Designing a minibinder against bacterial ferrochelatase

The target is a bacterial ferrochelatase, with this sequence: MVLPSTKRGLLLINLGTPDAPESGPVRRYLREFLNDPRVIDIHPVGRWFLLNLFILPFRPAKSAEAYRKVWTKEGSPLLVYSRELEAAVAERLKGDYEVALAMRYGNPSLPDAIAALKAKGVSEFTVLPLYPHEAASSASSSLARTYEVLAEGWDVPNVRAVPAFFDDAGFLDAFAAVARPVIDDARADHVLFSFHGLPERHMRKSDPTGQHCLASAGCCDVLGAANRHCYRAQCFDTARNLARRLALPEGGYTVSFQSRLGRTPWVKPYTDIVLPELAAKGVKRLAVMCPAFVADCLETLEEVGIRAKEQFVEAGGESLTLVPSLNAHPEWVDAVVRLVRASDGPPLTARAASLSEPREPASREPGAR

The starting minibinder is: GPSEKIIILMPLLIALYRRKMRRRQRRDDDDDDDDDEEEEIDKLLKELIDKLYEMPKNFDDKARDSIEAILDYVEYNL

Predicted starting complex, target first:
Amino acid sequence: MVLPSTKRGLLLINLGTPDAPESGPVRRYLREFLNDPRVIDIHPVGRWFLLNLFILPFRPAKSAEAYRKVWTKEGSPLLVYSRELEAAVAERLKGDYEVALAMRYGNPSLPDAIAALKAKGVSEFTVLPLYPHEAASSASSSLARTYEVLAEGWDVPNVRAVPAFFDDAGFLDAFAAVARPVIDDARADHVLFSFHGLPERHMRKSDPTGQHCLASAGCCDVLGAANRHCYRAQCFDTARNLARRLALPEGGYTVSFQSRLGRTPWVKPYTDIVLPELAAKGVKRLAVMCPAFVADCLETLEEVGIRAKEQFVEAGGESLTLVPSLNAHPEWVDAVVRLVRASDGPPLTARAASLSEPREPASREPGAR
Amino acid sequence: GPSEKIIILMPLLIALYRRKMRRRQRRDDDDDDDDDEEEEIDKLLKELIDKLYEMPKNFDDKARDSIEAILDYVEYNL
């Protein structure tokens, strides 16, 4: 009780990245990632066959090639930027939280990050999945794995989860601040908000009403009680709020969903279909923002920054500029700190001040330590 | 259960996969050879579809979901 004092821990969780841009490490990463039933939600035997006979024999080499295009001297962009965010947040929370980065898949692992925090005396955990929008395959998977790891211990600590922050003013303000100069410098005549897609099946499984999500063309026009937890509705809400902050004109932006993995329905509209349509409508200088990703990664830097750019120009556009993700931008660091403190309920300082108020002047006397 | 039904249909999916991979490797071949391979792929695909539709009477939803996911991946990505 005296020392080491009880400490609060903060887990920052992102998706993950392979250990190296080579087939072997990529195969290990993909096996962990795609074996998650929240990611591929079919019978375990079917998933085993899909992975081991159809995906993992050949896809890792192709994915490794894509990773090499964006890999840095310091390693994976996702890991590099997530480490920078971890360090900046840790400095801001110094003395109050011990901060650790974890990846849902790959390294640093959730078990290792949790063990490191426990070794520093952490007995209370705040968990922040670095996903603005709710999805079973992202935020829920990260939370479920965190709870599984913590439940293995003899004592199970208190855990507070930071909720989805797709509509948080700090998150939105930070992204607008990053985007404003990029849009202006590119002289963009249109903005595309491209979010990670999900199978429509996942959307329907998460709809508590069973009858609202994707039931009508306008189901995401307004965020309300019926669609409050719907991934697509949350993405459209984020886009509207960013467009307002950026003062984009009516008709000056489009929402789409990238990264689909099949011909079965994924959340529409599709980025790879929207891009040539925008070029055909006369958009020349397109700026793309990827608000589902708080750190740059394969899906931003390679999929959009390279492949989507090539596609748009081939379709008759002049240029496509990728707006950077938040990464470790100072305004994003500020927003993360605020989200963390808000999730803890009443501040510990308010409780501690209440308990120590009659003694505070005496404990500050000269010679008293 | 669902695992047995998935296993029963797997040889057909593997055959379809192998023919699609051979076709992609032989893209520069004679058009006549490509037409014969395409007919074999279409035949295998039709047989798989017929077995899937037959399944509403003898096949649970989890097994069908698995086969459809694998077929979808093969058709879209390979």

All structures and binding outcomes here are computed predictions, with no affinity measurements behind them.

The first mutant carries I70V, in the binder's third helix, and scores below the starting design. Valine keeps isoleucine's branched, hydrophobic character but is shorter by a methylene group. Neither sequence can be placed on the target with confidence, so there are no reliable contacts to explain the difference. The starting sequence remains the working design.

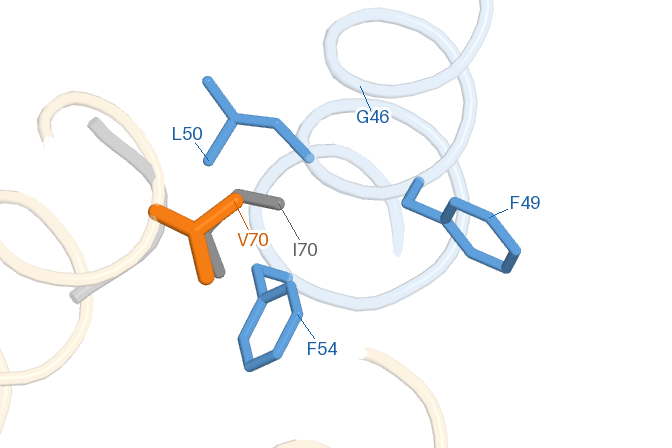
The I70V site with target Gly46, Phe49, Leu50 and Phe54; in the close-ups, the old side chain is gray, the new one orange and the target's residues blue. Here and below, any dashes link polar atoms that lie close in one sampled model; the text counts only contacts that most of the models share.

D72T, in the same helix, gives a predicted loss. It replaces a negative charge with a small, neutral side chain that branches close to the backbone and is not a strong helix former. The binder's position is uncertain both before and after, so the loss cannot be traced to the interface. Asp72 stays.

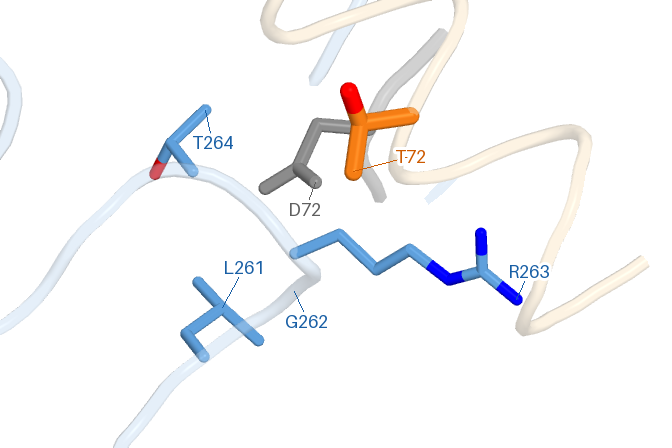
D72T, shown with target Leu261, Gly262, Arg263 and Thr264.

Y76S, near the end of the third helix, brings a large predicted gain. With tyrosine here the binder has no dependable placement; with serine it settles onto the target, and Ser76 rests against Leu261 in a target loop. One reasonable inference is that the aromatic ring is too bulky for this approach, while a small side chain lets the helix lie close to the loop. This mutant becomes the working design.

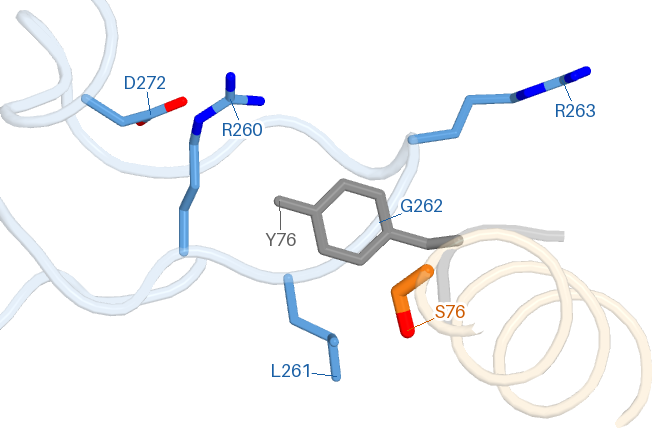
Y76S alongside target residues Arg260 to Arg263 and Asp272.

The Y53F mutant scores far below the working design. Tyr53, in the binder's second helix, lies against target Arg263, and once it becomes phenylalanine the complex is no longer modelled with confidence. The only chemical difference is a hydroxyl group. That group may suit the polar surroundings of an arginine, but no hydrogen bond to the target is seen, and the contact alone does not explain so large an effect. Tyrosine is kept.

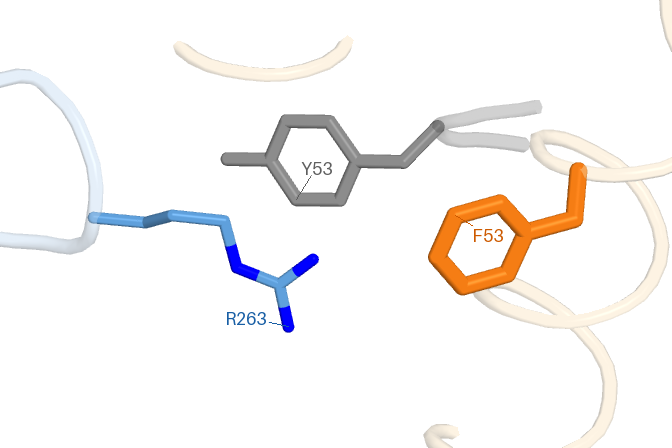
Y53F near target Arg263, with the mutant laid onto the earlier design's pose.

S66M, in the third helix, is predicted to destabilize the complex. Ser66 only grazes target Ile42, His43 and Gly46. Methionine makes fuller contact with His43 and Gly46, but the binder's Lys62 loses its own contact with His43. The longer side chain may be crowding the site, improving one contact at the expense of a neighbor. The edit is dropped.

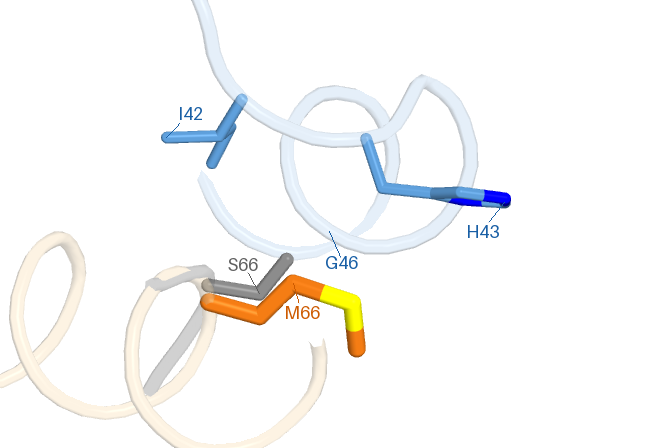
S66M with target Ile42, His43 and Gly46.

The next mutant combines R22M in the first helix with E75F in the third, and the result is a large predicted loss. In the working design, Arg22 leans on target Phe58, and Glu75 forms a salt bridge with target Arg263. The mutant replaces both charged residues with hydrophobic ones and has no reliable docking position. Losing the salt bridge is a plausible cause, but arginine also pairs well with aromatic rings, and the two edits cannot be separated. Neither is carried forward.

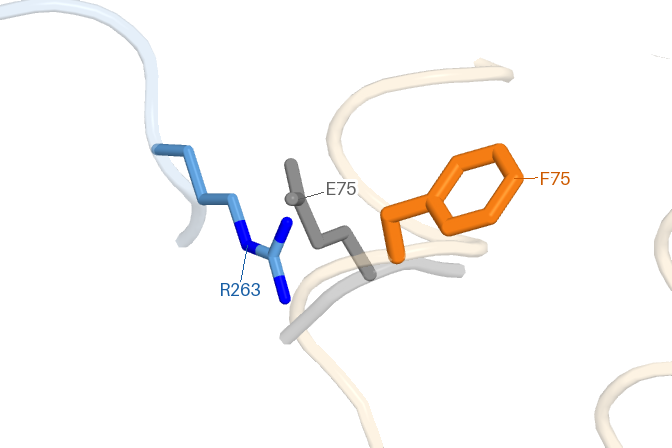
The E75F edit of the double mutant, with target Arg263.

With S66R, the design scores far below the working design. The light contact that serine makes with target Ile42, His43 and Gly46 gives way to a binder whose placement is uncertain altogether. Arginine is long, like methionine, and adds a charge that is costly to bury. Both results suggest limited room at this position. Ser66 is retained.

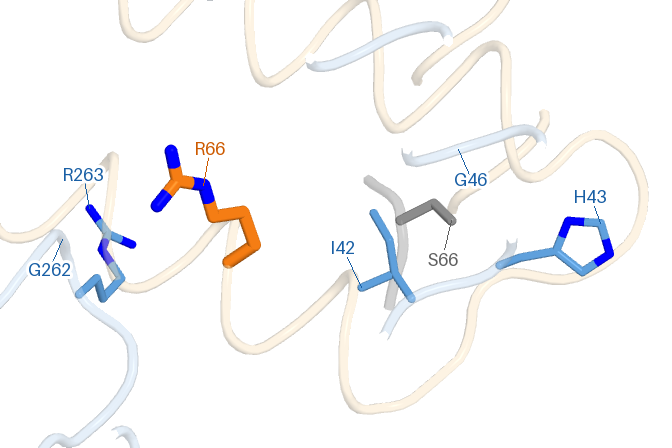
S66R laid onto the earlier design's pose, with target Ile42, His43, Gly46, Gly262 and Arg263.

S66T leaves the predicted stability about where it was. Threonine adds just a methyl group to serine and sits more snugly against target Ile42 and Gly46. Elsewhere, the binder's Ser76 gains a hydrogen bond to the backbone of target Gly262. The site seems to tolerate a small increase in size, though the added contacts bring no clear benefit. The working design keeps its serine.

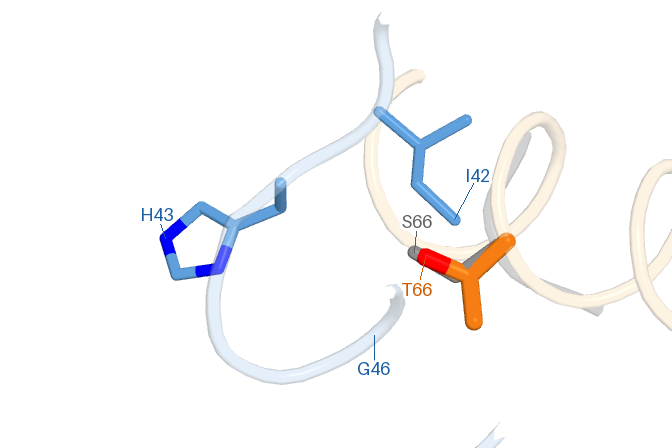
S66T beside target Ile42, His43 and Gly46.

I14L, in the first helix, is predicted to stabilize the complex. Ile14 touches target Phe54, whereas Leu14 reaches both Phe54 and Leu53. The hydrogen bond from binder Ser76 to the backbone of target Gly262 also appears here. Leucine has the same size as isoleucine but branches farther from the backbone and favors helices more, which may help it fit this hydrophobic stretch of target helix. The edit enters the working design.

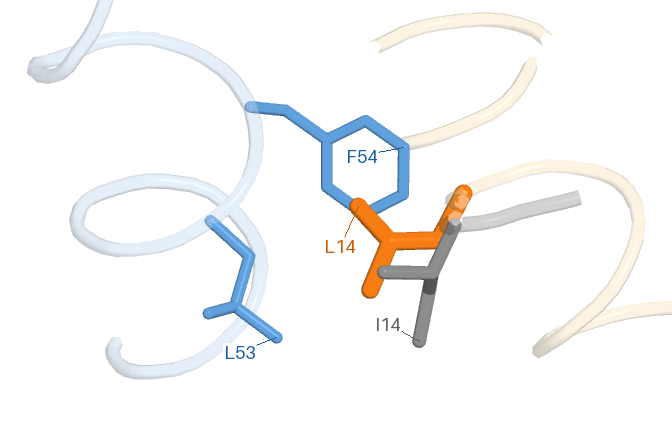
I14L with target Leu53 and Phe54.

R18H in the first helix and D72F in the third, made together, yield a predicted gain. Arg18 lies against target Phe58. His18 keeps that contact, adds target Pro57 and forms a hydrogen bond to the backbone of target Leu53, so its compact polar ring supplies both packing and a directional interaction. Asp72 contacts target Gly262 and Thr264, with hydrogen bonds to the backbone of Arg263 and Thr264 and to the Thr264 side chain. Phe72 gives up those bonds and simply rests against Thr264.

The interface also rearranges around these edits. Binder Asp65 gains a salt bridge with target Arg201, binder Tyr73 meets target Leu261, and binder Ser76 trades its hydrogen bond to target Gly262 for a packing contact. Target Arg263 loses both its salt bridge with binder Asp50 and its contact with binder Tyr53, so that tyrosine contact is evidently dispensable in this background. Neither edit can take the credit alone, and both join the working design.

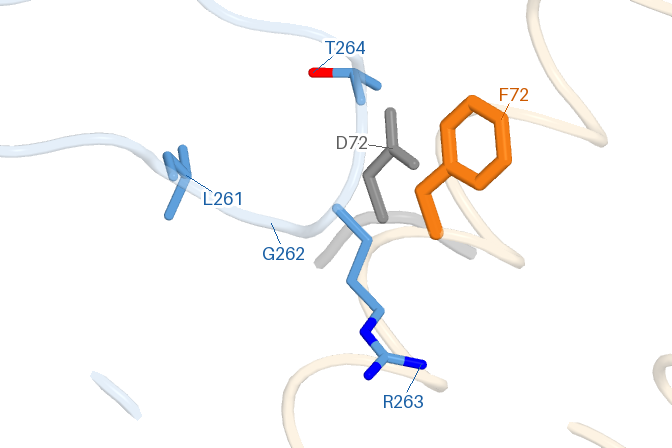
The D72F edit of the double mutant, with target Leu261, Gly262, Arg263 and Thr264.

For I8R, early in the first helix, the prediction is essentially unchanged. Neither isoleucine nor arginine makes a lasting contact with the target here, which probably explains why so large a change in chemistry matters so little. Ile8 stays.

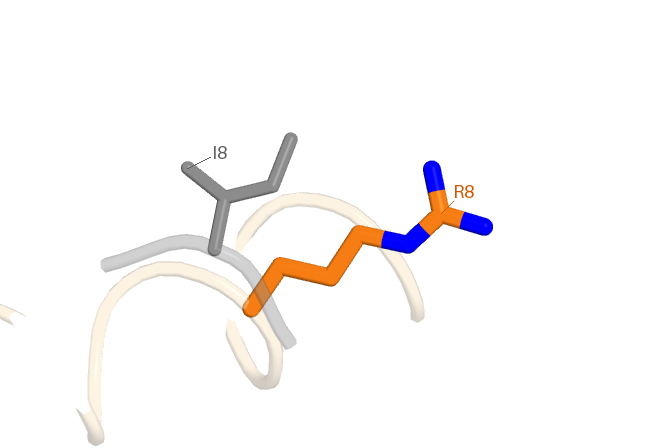
I8R, with no target residue close enough to be drawn.

S66M, now made in the updated working design, scores below it. In place of serine's glancing contacts, methionine presses against target His43, Val45 and Gly46, while the binder's Tyr17 loses its hydrogen bond to the backbone of target Phe54. As before, the longer side chain gains local contact while another interaction disappears, consistent with it nudging the binder out of its preferred position. Serine is kept.

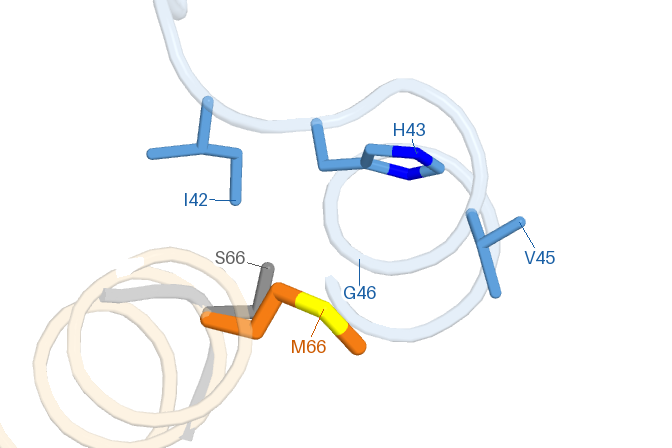
S66M with target Ile42, His43, Val45 and Gly46.

A predicted loss follows from V74A, in the third helix. Both valine and alanine touch target Phe54, so the contact partner does not change. Alanine presumably covers less of the aromatic ring, and the quality of hydrophobic packing can matter even when a contact survives. Val74 remains.

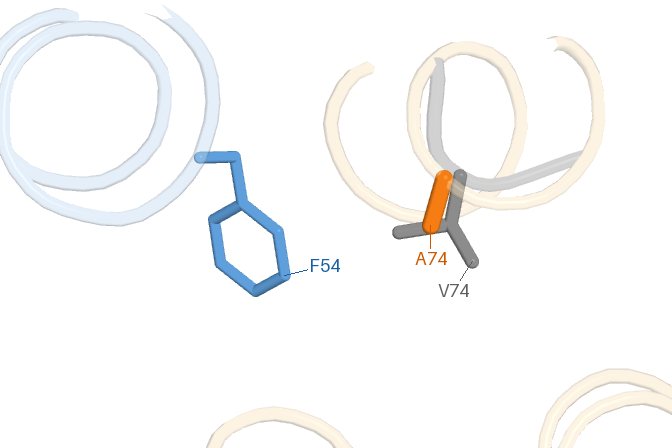
V74A next to target Phe54.

L14I, which restores the original residue in the first helix, scores about level with the working design. Isoleucine now reaches both target Leu53 and Phe54, as leucine does, although binder Tyr17 loses its hydrogen bond to the Phe54 backbone. Leucine's earlier advantage therefore seems to depend on the surrounding sequence, and that hydrogen bond alone does not decide the outcome. Leu14 is carried forward.

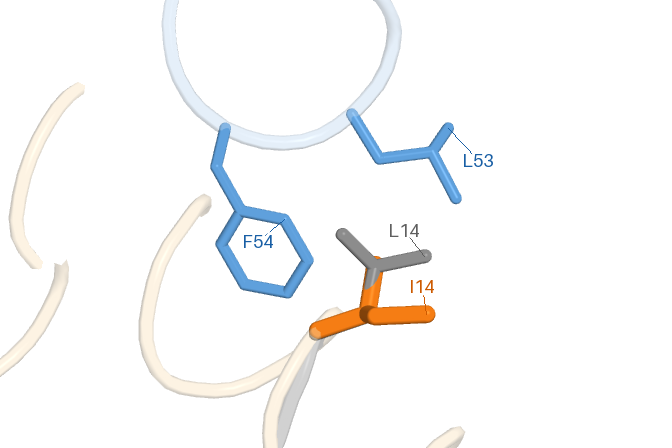
L14I with target Leu53 and Phe54.

Q25M, farther along the first helix, produces neither a clear predicted gain nor a loss. Glutamine and methionine are similar in length, and both lie against target Phe58. The contact apparently needs no extra hydrophobic character, and Gln25 stays.

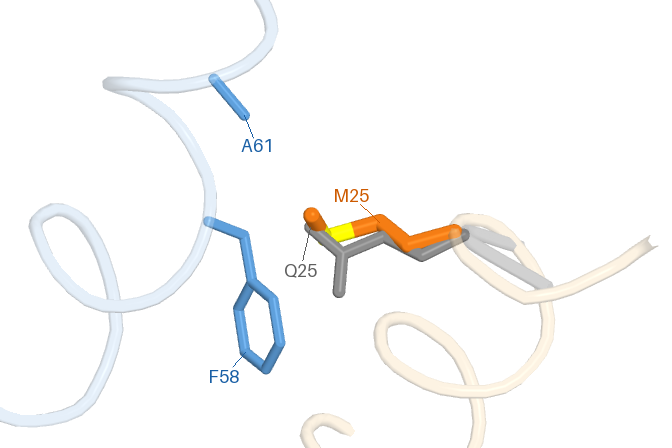
Q25M with target Phe58 and Ala61.

The best design overall carries I14L, R18H, D72F and Y76S. It scores far above the start and has a confidently predicted interface. Its sequence is: GPSEKIIILMPLLLALYHRKMRRRQRRDDDDDDDDDEEEEIDKLLKELIDKLYEMPKNFDDKARDSIEAILFYVESNL

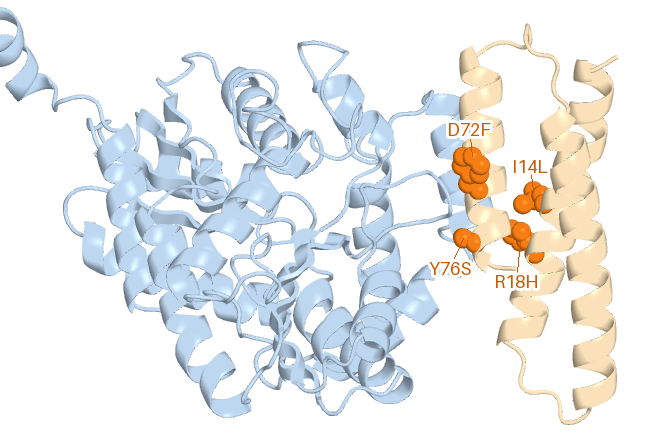
The whole final complex, with the target pale blue, the binder pale orange and the side chains that differ from the start as orange spheres.

The predictions favor a binder that covers the target's hydrophobic patch around Phe54 with its first and third helices. Binder Leu13, Leu14, Tyr17, Ile70, Tyr73 and Val74 all contact that ring, with Ile70 and Tyr73 also reaching target Leu50. Position 14 accepts leucine or isoleucine in the final background, and position 74 prefers valine to alanine. Binder Tyr17, His18, Met21, Arg22 and Gln25 gather around target Phe58, and the polar rings of Tyr17 and His18 also form hydrogen bonds to the target backbone.

Along the third helix, the predictions favor small side chains at position 66, near target Ile42 and Gly46, and at position 76, beside the target's Leu261 to Thr264 loop. Binder Lys62 and Ala69 meet target His43 and Ile42, Asp65 offers a negative charge to target Arg201, and Phe72 and Glu75 lie against target Thr264 and Arg263. His18 and Phe72 are supported only as a pair. The choices predicted to weaken binding are methionine or arginine at 66, tyrosine at 76, alanine at 74 and hydrophobic replacement of Arg22 and Glu75 together. Phenylalanine at 53, valine at 70 and threonine at 72 are also disfavored in the earlier backgrounds where they were tried, for reasons the contacts leave open.